# Designing a minibinder for a fungal cyclin-dependent kinase regulatory subunit

The target is the cyclin-dependent kinases regulatory subunit from Fungi incertae sedis.

Target sequence: MSDYYEDYDPSNAQQRAAHEASKRRDAEIHRDKIVYSARYNDDTWEYRHVTIPRELVRYVPRDRLMTEMEWRDLGVQQSLGWEHYLVHKPEPHVLLFRREKDYQIKYPNGKPEDNERYNEATRQYR

Starting binder: SEEERELAEKVIKLMVEVAKDPEKKAELKKKLEENKEAREAFKEAFELRAKVVKENPGSVPEELVQKSFQLLPMMHNLQ

Structure prediction before any mutation:
Amino acid sequence: MSDYYEDYDPSNAQQRAAHEASKRRDAEIHRDKIVYSARYNDDTWEYRHVTIPRELVRYVPRDRLMTEMEWRDLGVQQSLGWEHYLVHKPEPHVLLFRREKDYQIKYPNGKPEDNERYNEATRQYR
Amino acid sequence: SEEERELAEKVIKLMVEVAKDPEKKAELKKKLEENKEAREAFKEAFELRAKVVKENPGSVPEELVQKSFQLLPMMHNLQ
Repeated sequence: MSDYYEDYDPSNAQQRAAHEASKRRDAEIHRDKIVYSARYNDDTWEYRHVTIPRELVRYVPRDRLMTEMEWRDLGVQQSLGWEHYLVHKPEPHVLLFRREKDYQIKYPNGKPEDNERYNEATRQYR
Repeated sequence: SEEERELAEKVIKLMVEVAKDPEKKAELKKKLEENKEAREAFKEAFELRAKVVKENPGSVPEELVQKSFQLLPMMHNLQ
């Protein structure tokens, strides 16, 4: 199953670029509609879910997890260390994130690798 | 249906009660680890919640809906 809508060919560079441009434009338009949950924990992980508006759901892969660049390109703005860890297919508009428990206490400046990933994911917006 | 709406609300409230109580969470986790039928029922509960909330916006307090998502990690960690 394709990771994206079937209305473009992801192997085609022009179509892929157009899809990414559309995604970034729509994310900028609808960013203020994104809802961020409070954080919650189990013994190992800290969690958060982020609810995106209907206009952005078409850009969410249904059969794989998103990279940090991909979910930041959707307009999701959150601190370091979060990973998209679960696709909940009945509710694709609910993005499920987790990070190491007590992350901000353990790593006040973030892990080096998380900073590198953040810098790569946000380079185009700086 | 009205019956599905009432069941979904009851399920959501139960999910919230479990999410708030570490002992109930531990008991549920153990049951899900040991019992495939329990895991399928748990999955069906989330599907019912999703259906009813989509079909009936505002019928369940949003605070409860949001809190009910807190059990989704448990489903993932058992798959």

All structures and outcomes here are computed predictions, untested by experiment.

## 1. Binder positions 75 and 76

Q: M75 in helix 4 grazes target H88, and loop residue H76 rests on target Y85 and L86. In what direction, if any, would M to L at position 75 with H to F at position 76 move binding?

A: Predicted binding stays put. F76 keeps histidine's partners, suggesting that either ring serves, while L75 makes no lasting contact. The starting binder remains the template, the best design so far.

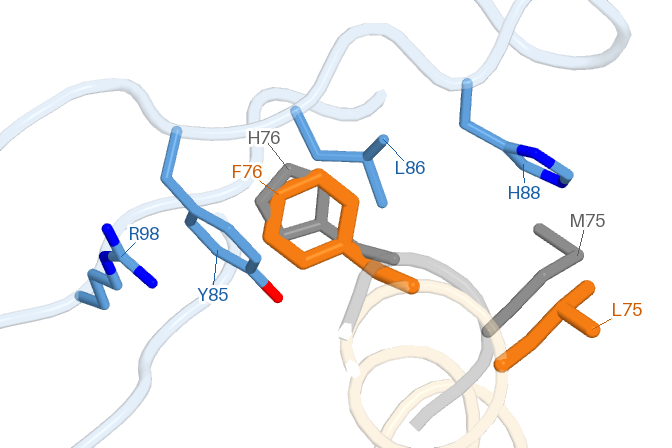
M75L and H76F near target Y85, L86 and H88, with old side chains gray, new ones orange and target residues blue. Dashes in these pictures mark polar contacts in a single prediction; only those that persist from model to model count as bonds in the text.

## 2. Binder position 65

Q: V65 in helix 4 has no lasting target contact. Does the binder bind better with V to K at position 65?

A: No, it is predicted to bind worse. Lysine finds no partner either, so contacts do not explain the loss.

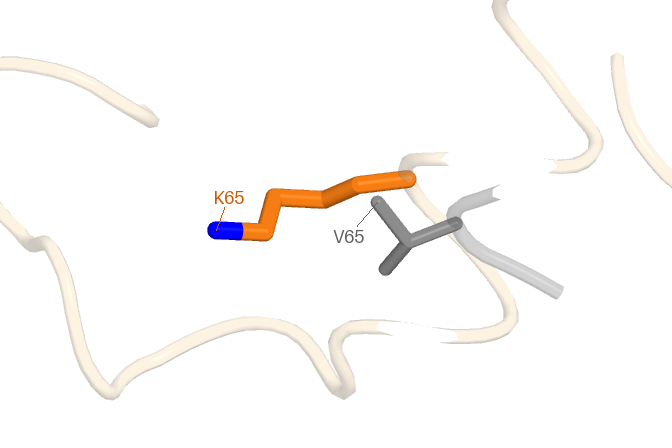
V65K, with no target residue near enough to draw.

## 3. Binder positions 69 and 75

Q: F69 in helix 4 lies against target H49, E91 and V94, while M75 grazes target H88. Would a variant with F to K at position 69 and M to Q at position 75 bind better or worse than the template?

A: Worse, in the model, which cannot place it reliably. Losing the aromatic ring is a plausible cause, but neither substitution is tested alone.

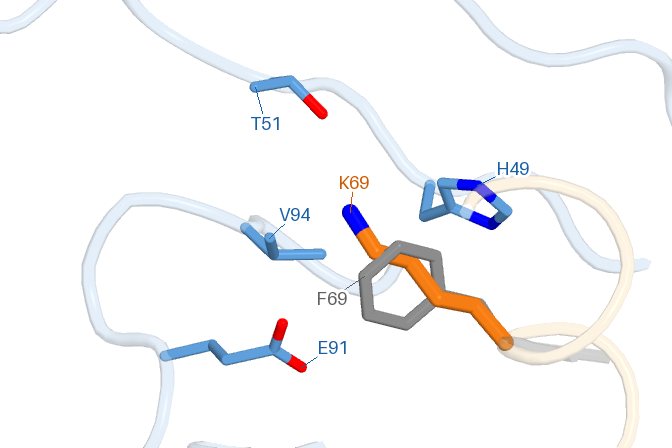
F69K near target H49, T51, E91 and V94.

## 4. Binder positions 50 and 66

Q: A50 in helix 3 touches target P90 and E91, and Q66 in helix 4 hydrogen-bonds to target H49. Which way would A to E at position 50 with Q to I at position 66 move binding?

A: Downward, by prediction. E50 hydrogen-bonds to target H88 but leaves E91, perhaps repelled by its like charge. I66 meets H49 through packing and a backbone hydrogen bond. Either substitution could be responsible.

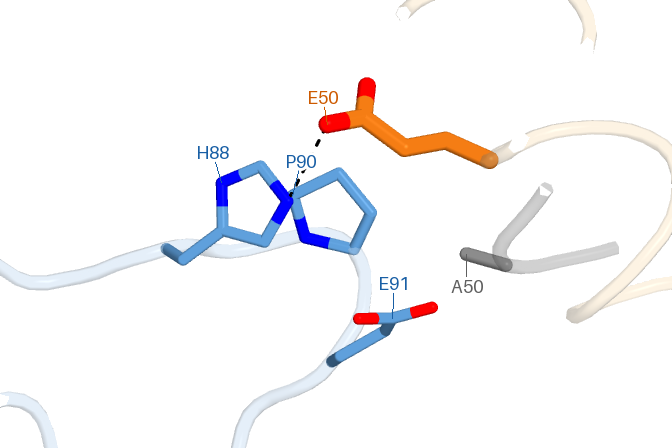
A50E near target H88, P90 and E91.

## 5. Binder position 66

Q: The template's Q66 hydrogen-bonds to target H49. Does the binder bind better with Q to I at position 66 alone?

A: No, predicted binding is worse, and the binder's placement becomes uncertain. Isoleucine's side chain cannot hydrogen-bond, which this polar patch probably requires.

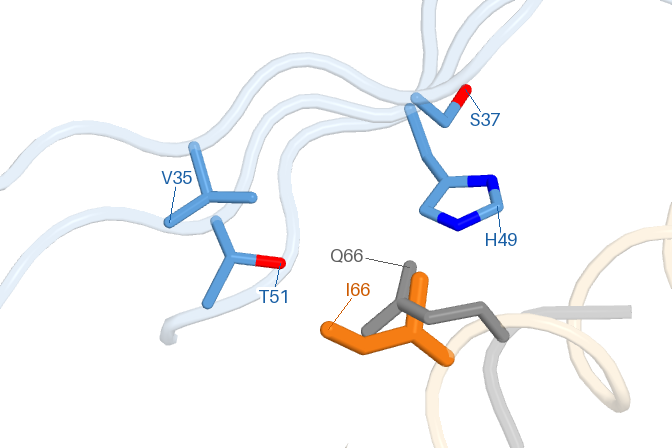
Q66I near target S37, H49 and T51.

## 6. Binder position 72

Q: L72 in helix 4 sits against target H88 and L96. Would a variant with L to I at position 72 bind better or worse than the template?

A: Far better, the model predicts. I72 keeps the same partners, while binder F46 and M75 settle against H88. Branching closer to the backbone may let the surrounding side chains fit more snugly. This variant becomes the template.

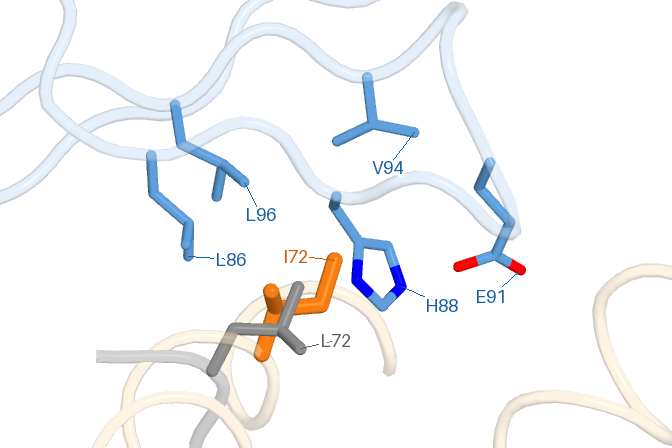
L72I near target L86, H88 and L96.

## 7. Binder position 73

Q: P73 in helix 4 leans on target Y47. In what direction would P to G at position 73 move binding?

A: Sharply downward in the prediction, with no dependable binding position. Glycine likely sacrifices both proline's rigidity and its nonpolar surface against the tyrosine.

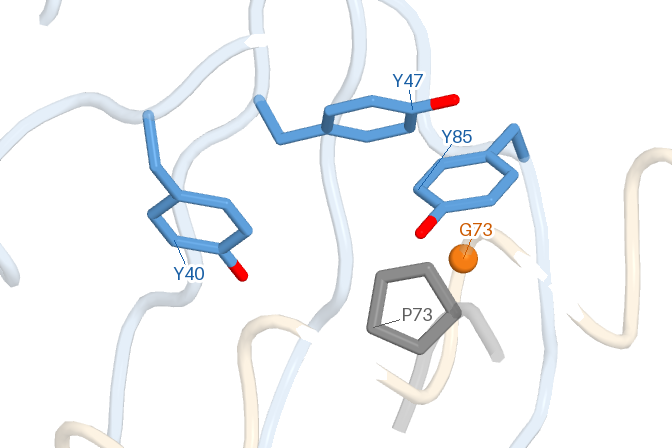
P73G near target Y40, Y47 and Y85.

## 8. Binder position 49

Q: R49 in helix 3 forms a salt bridge with target E91. Does the binder bind better with R to Y at position 49?

A: No, it is expected to bind far worse. The new tyrosine makes no lasting contact. Binder N77 gains hydrogen bonds to target D42 and Y47, but these apparently cannot replace the charge pair.

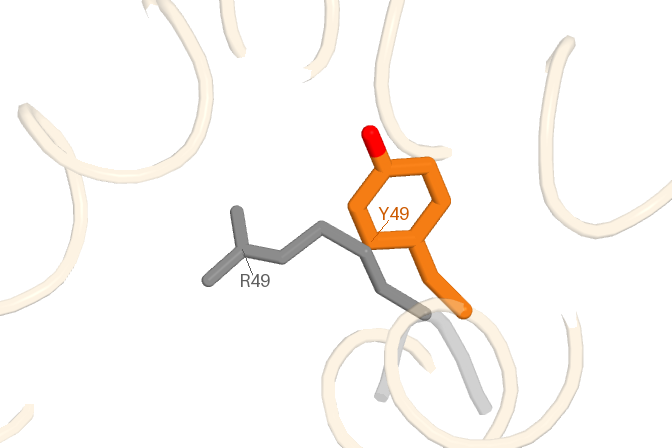
R49Y, with the old binder laid onto the new pose and no target residue near enough to draw.

## 9. Binder positions 47 and 49

Q: In helix 3, E47 brushes target P90 and R49 pairs with target E91. Would a variant with E to G at position 47 and R to Q at position 49 bind better or worse than the template?

A: Worse, as modelled. G47 loses touch with the target, and neutral Q49 only skims E91. The missing salt bridge is a likely cause, though glycine may also weaken the helix.

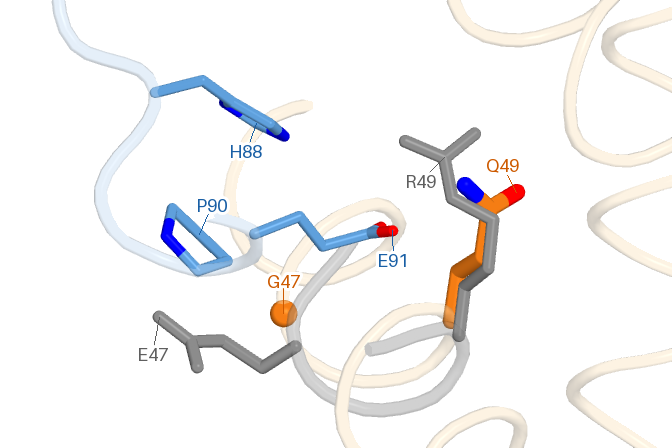
E47G and R49Q near target H88, P90 and E91.

## 10. Binder positions 69 and 72

Q: F69 covers target H49, T51, E91 and V94, and I72 meets target H88 and L96. Which way would F to Y at position 69 with I to M at position 72 move binding?

A: Upward, by prediction. Y69 leaves T51 but adds a hydrogen bond to E91, and the longer M72 also reaches target L86. Either gain may offset the hydrogen bonds that binder Q66 loses. Both substitutions enter the template.

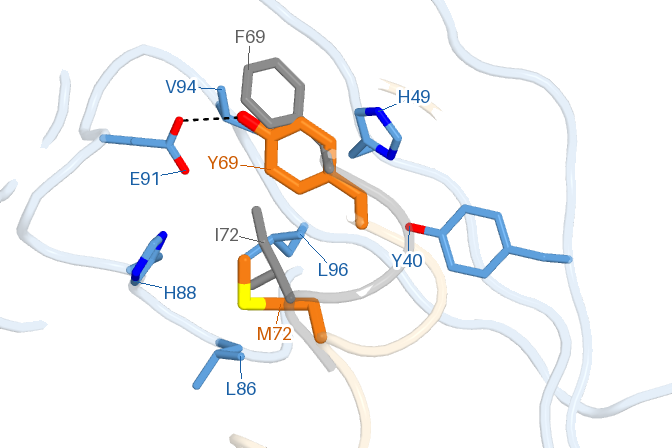
F69Y and I72M near target H49, L86, H88, E91, V94 and L96.

## 11. Binder positions 46 and 76

Q: F46 in helix 3 rests on target H88. H76 touches target Y85 and L86 and hydrogen-bonds to the Y85 backbone. Does the binder bind better with F to H at position 46 and H to V at position 76?

A: Yes, predicted binding is better. H46 only grazes target H88 and E91, and V76 keeps just Y85. The smaller side chains may let the binder reseat: its Q66 regains hydrogen bonds to target H49 and T51, although Y69 loses its bond to E91. The pair joins the template, their separate effects unknown.

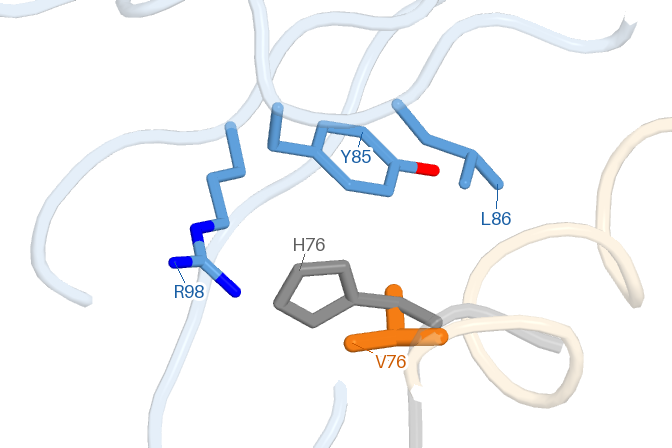
H76V near target Y85, L86 and R98.

## 12. Binder position 49

Q: R49 still pairs with target E91. Would a variant with R to M at position 49 bind better or worse than the template?

A: Far worse, the model predicts. Methionine holds no target contact, binder K54 loses its salt bridge to target D3, and binder Q66 loses its hydrogen bonds. Length without charge seems insufficient.

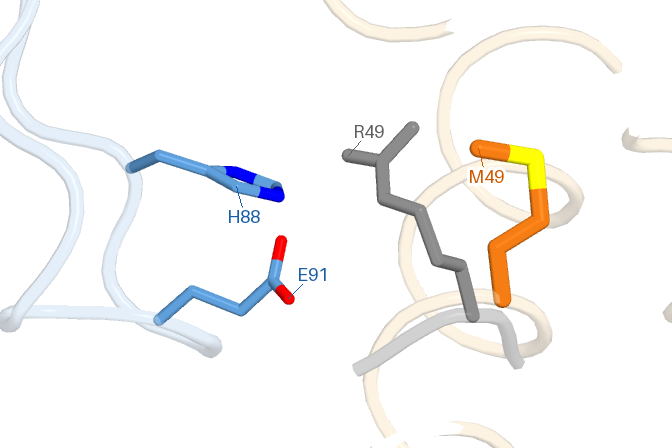
R49M near target H88 and E91.

## 13. Binder position 70

Q: Q70 in helix 4 lies along target Y40. In what direction would Q to R at position 70 move binding?

A: Predicted binding holds level. Arginine lies along Y40 too, so the contact probably depends on the side chain's carbon stem more than its tip. The template keeps Q70.

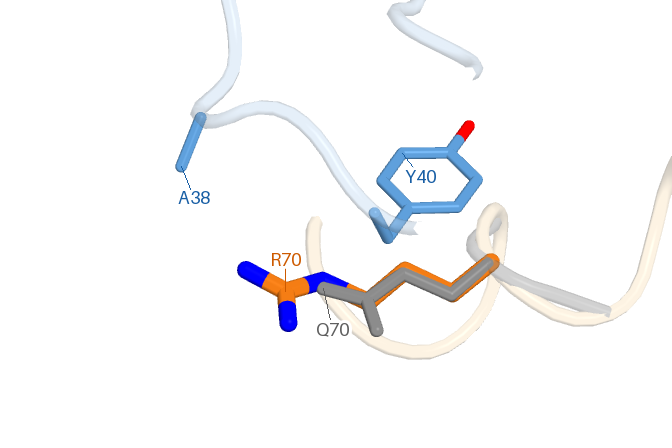
Q70R near target A38 and Y40.

## 14. Binder positions 50 and 79

Q: A50 touches target P90 and E91, while the terminal Q79 has no lasting contact. Does the binder bind better with A to S at position 50 and Q to E at position 79?

A: No, computed binding is worse. S50 keeps both partners and hydrogen-bonds to the P90 backbone, while E79 remains free. The contacts offer no clear explanation.

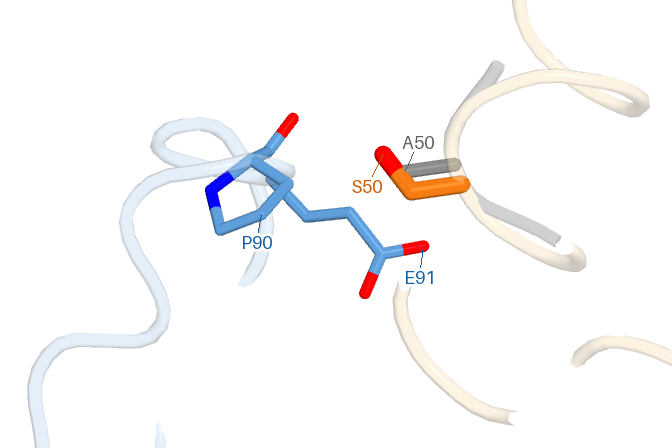
A50S near target P90 and E91.

## 15. Binder positions 72 and 76

Q: M72 meets target H88 and L96, and V76 meets target Y85. Would a variant with M to F at position 72 and V to W at position 76 bind better or worse than the template?

A: Neither; the prediction is about the same. Both rings reach target L86, and W76 also touches target R98. There seems to be room for bulk but little reward, and the template stands.

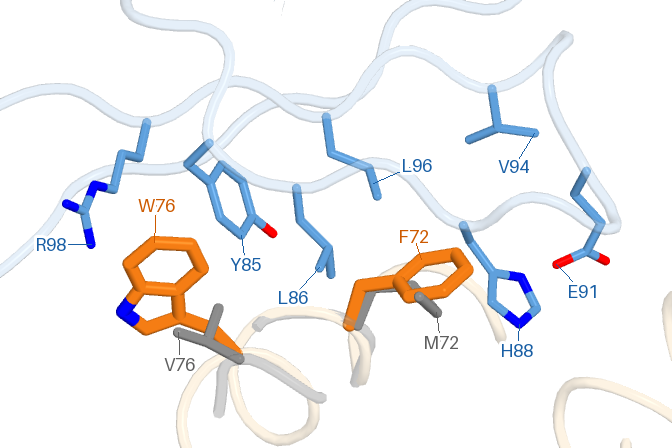
M72F and V76W near target Y85, L86, H88, L96 and R98.

## 16. Binder positions 46 and 66

Q: H46 grazes target H88 and E91, and Q66 hydrogen-bonds to target H49 and T51. Which way would H to A at position 46 with Q to I at position 66 move binding?

A: Steeply downward, by prediction. A46 just brushes H88, and I66 just brushes H49. The lost hydrogen bonds probably matter, as variant 5 suggests, but alanine may contribute.

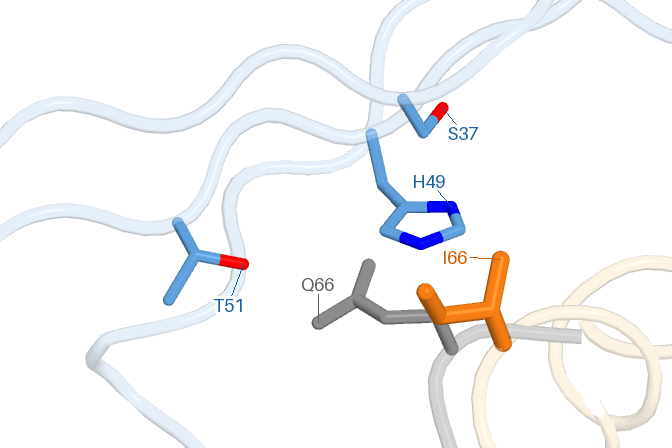
Q66I near target S37, H49 and T51.

## What the predictions favor

Variant 11 is the best design, with a confidently modelled interface and far better predicted binding than the start. It carries H46, Y69, M72 and V76.

Final binder: SEEERELAEKVIKLMVEVAKDPEKKAELKKKLEENKEAREAFKEAHELRAKVVKENPGSVPEELVQKSYQLMPMMVNLQ

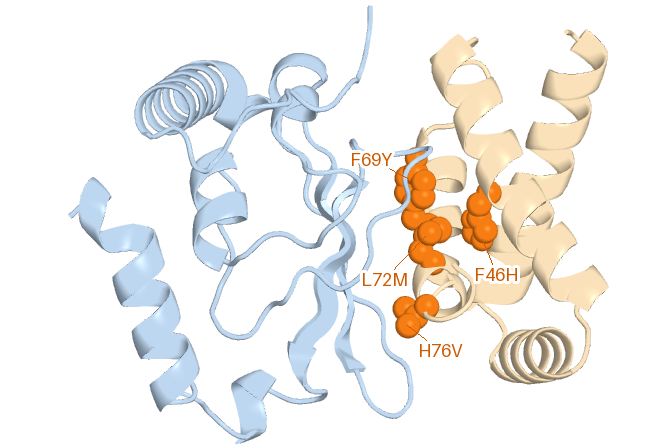
The final complex, with the target pale blue, the binder pale orange and side chains that differ from the start as orange spheres.

On binder helix 3, the predictions favor arginine at position 49 opposite target E91, and A50 against target P90. Binder K54 adds a salt bridge to target D3, though its importance is untested.

On helix 4, they favor glutamine at position 66 for hydrogen bonds to target H49 and T51, an aromatic ring at 69 over target H49 and V94, and proline at 73 against target Y40 and Y47. Position 72 wants a hydrophobic side chain on target H88 and L96, with shape mattering: isoleucine far outperforms leucine, and methionine does well alongside Y69. Position 70 and loop position 76 are more forgiving.

The predictions argue against neutral residues at 49, isoleucine at 66, glycine at 73 and lysine at 65. Polar replacements at 50 and lysine at 69 also fare poorly, though only in paired substitutions.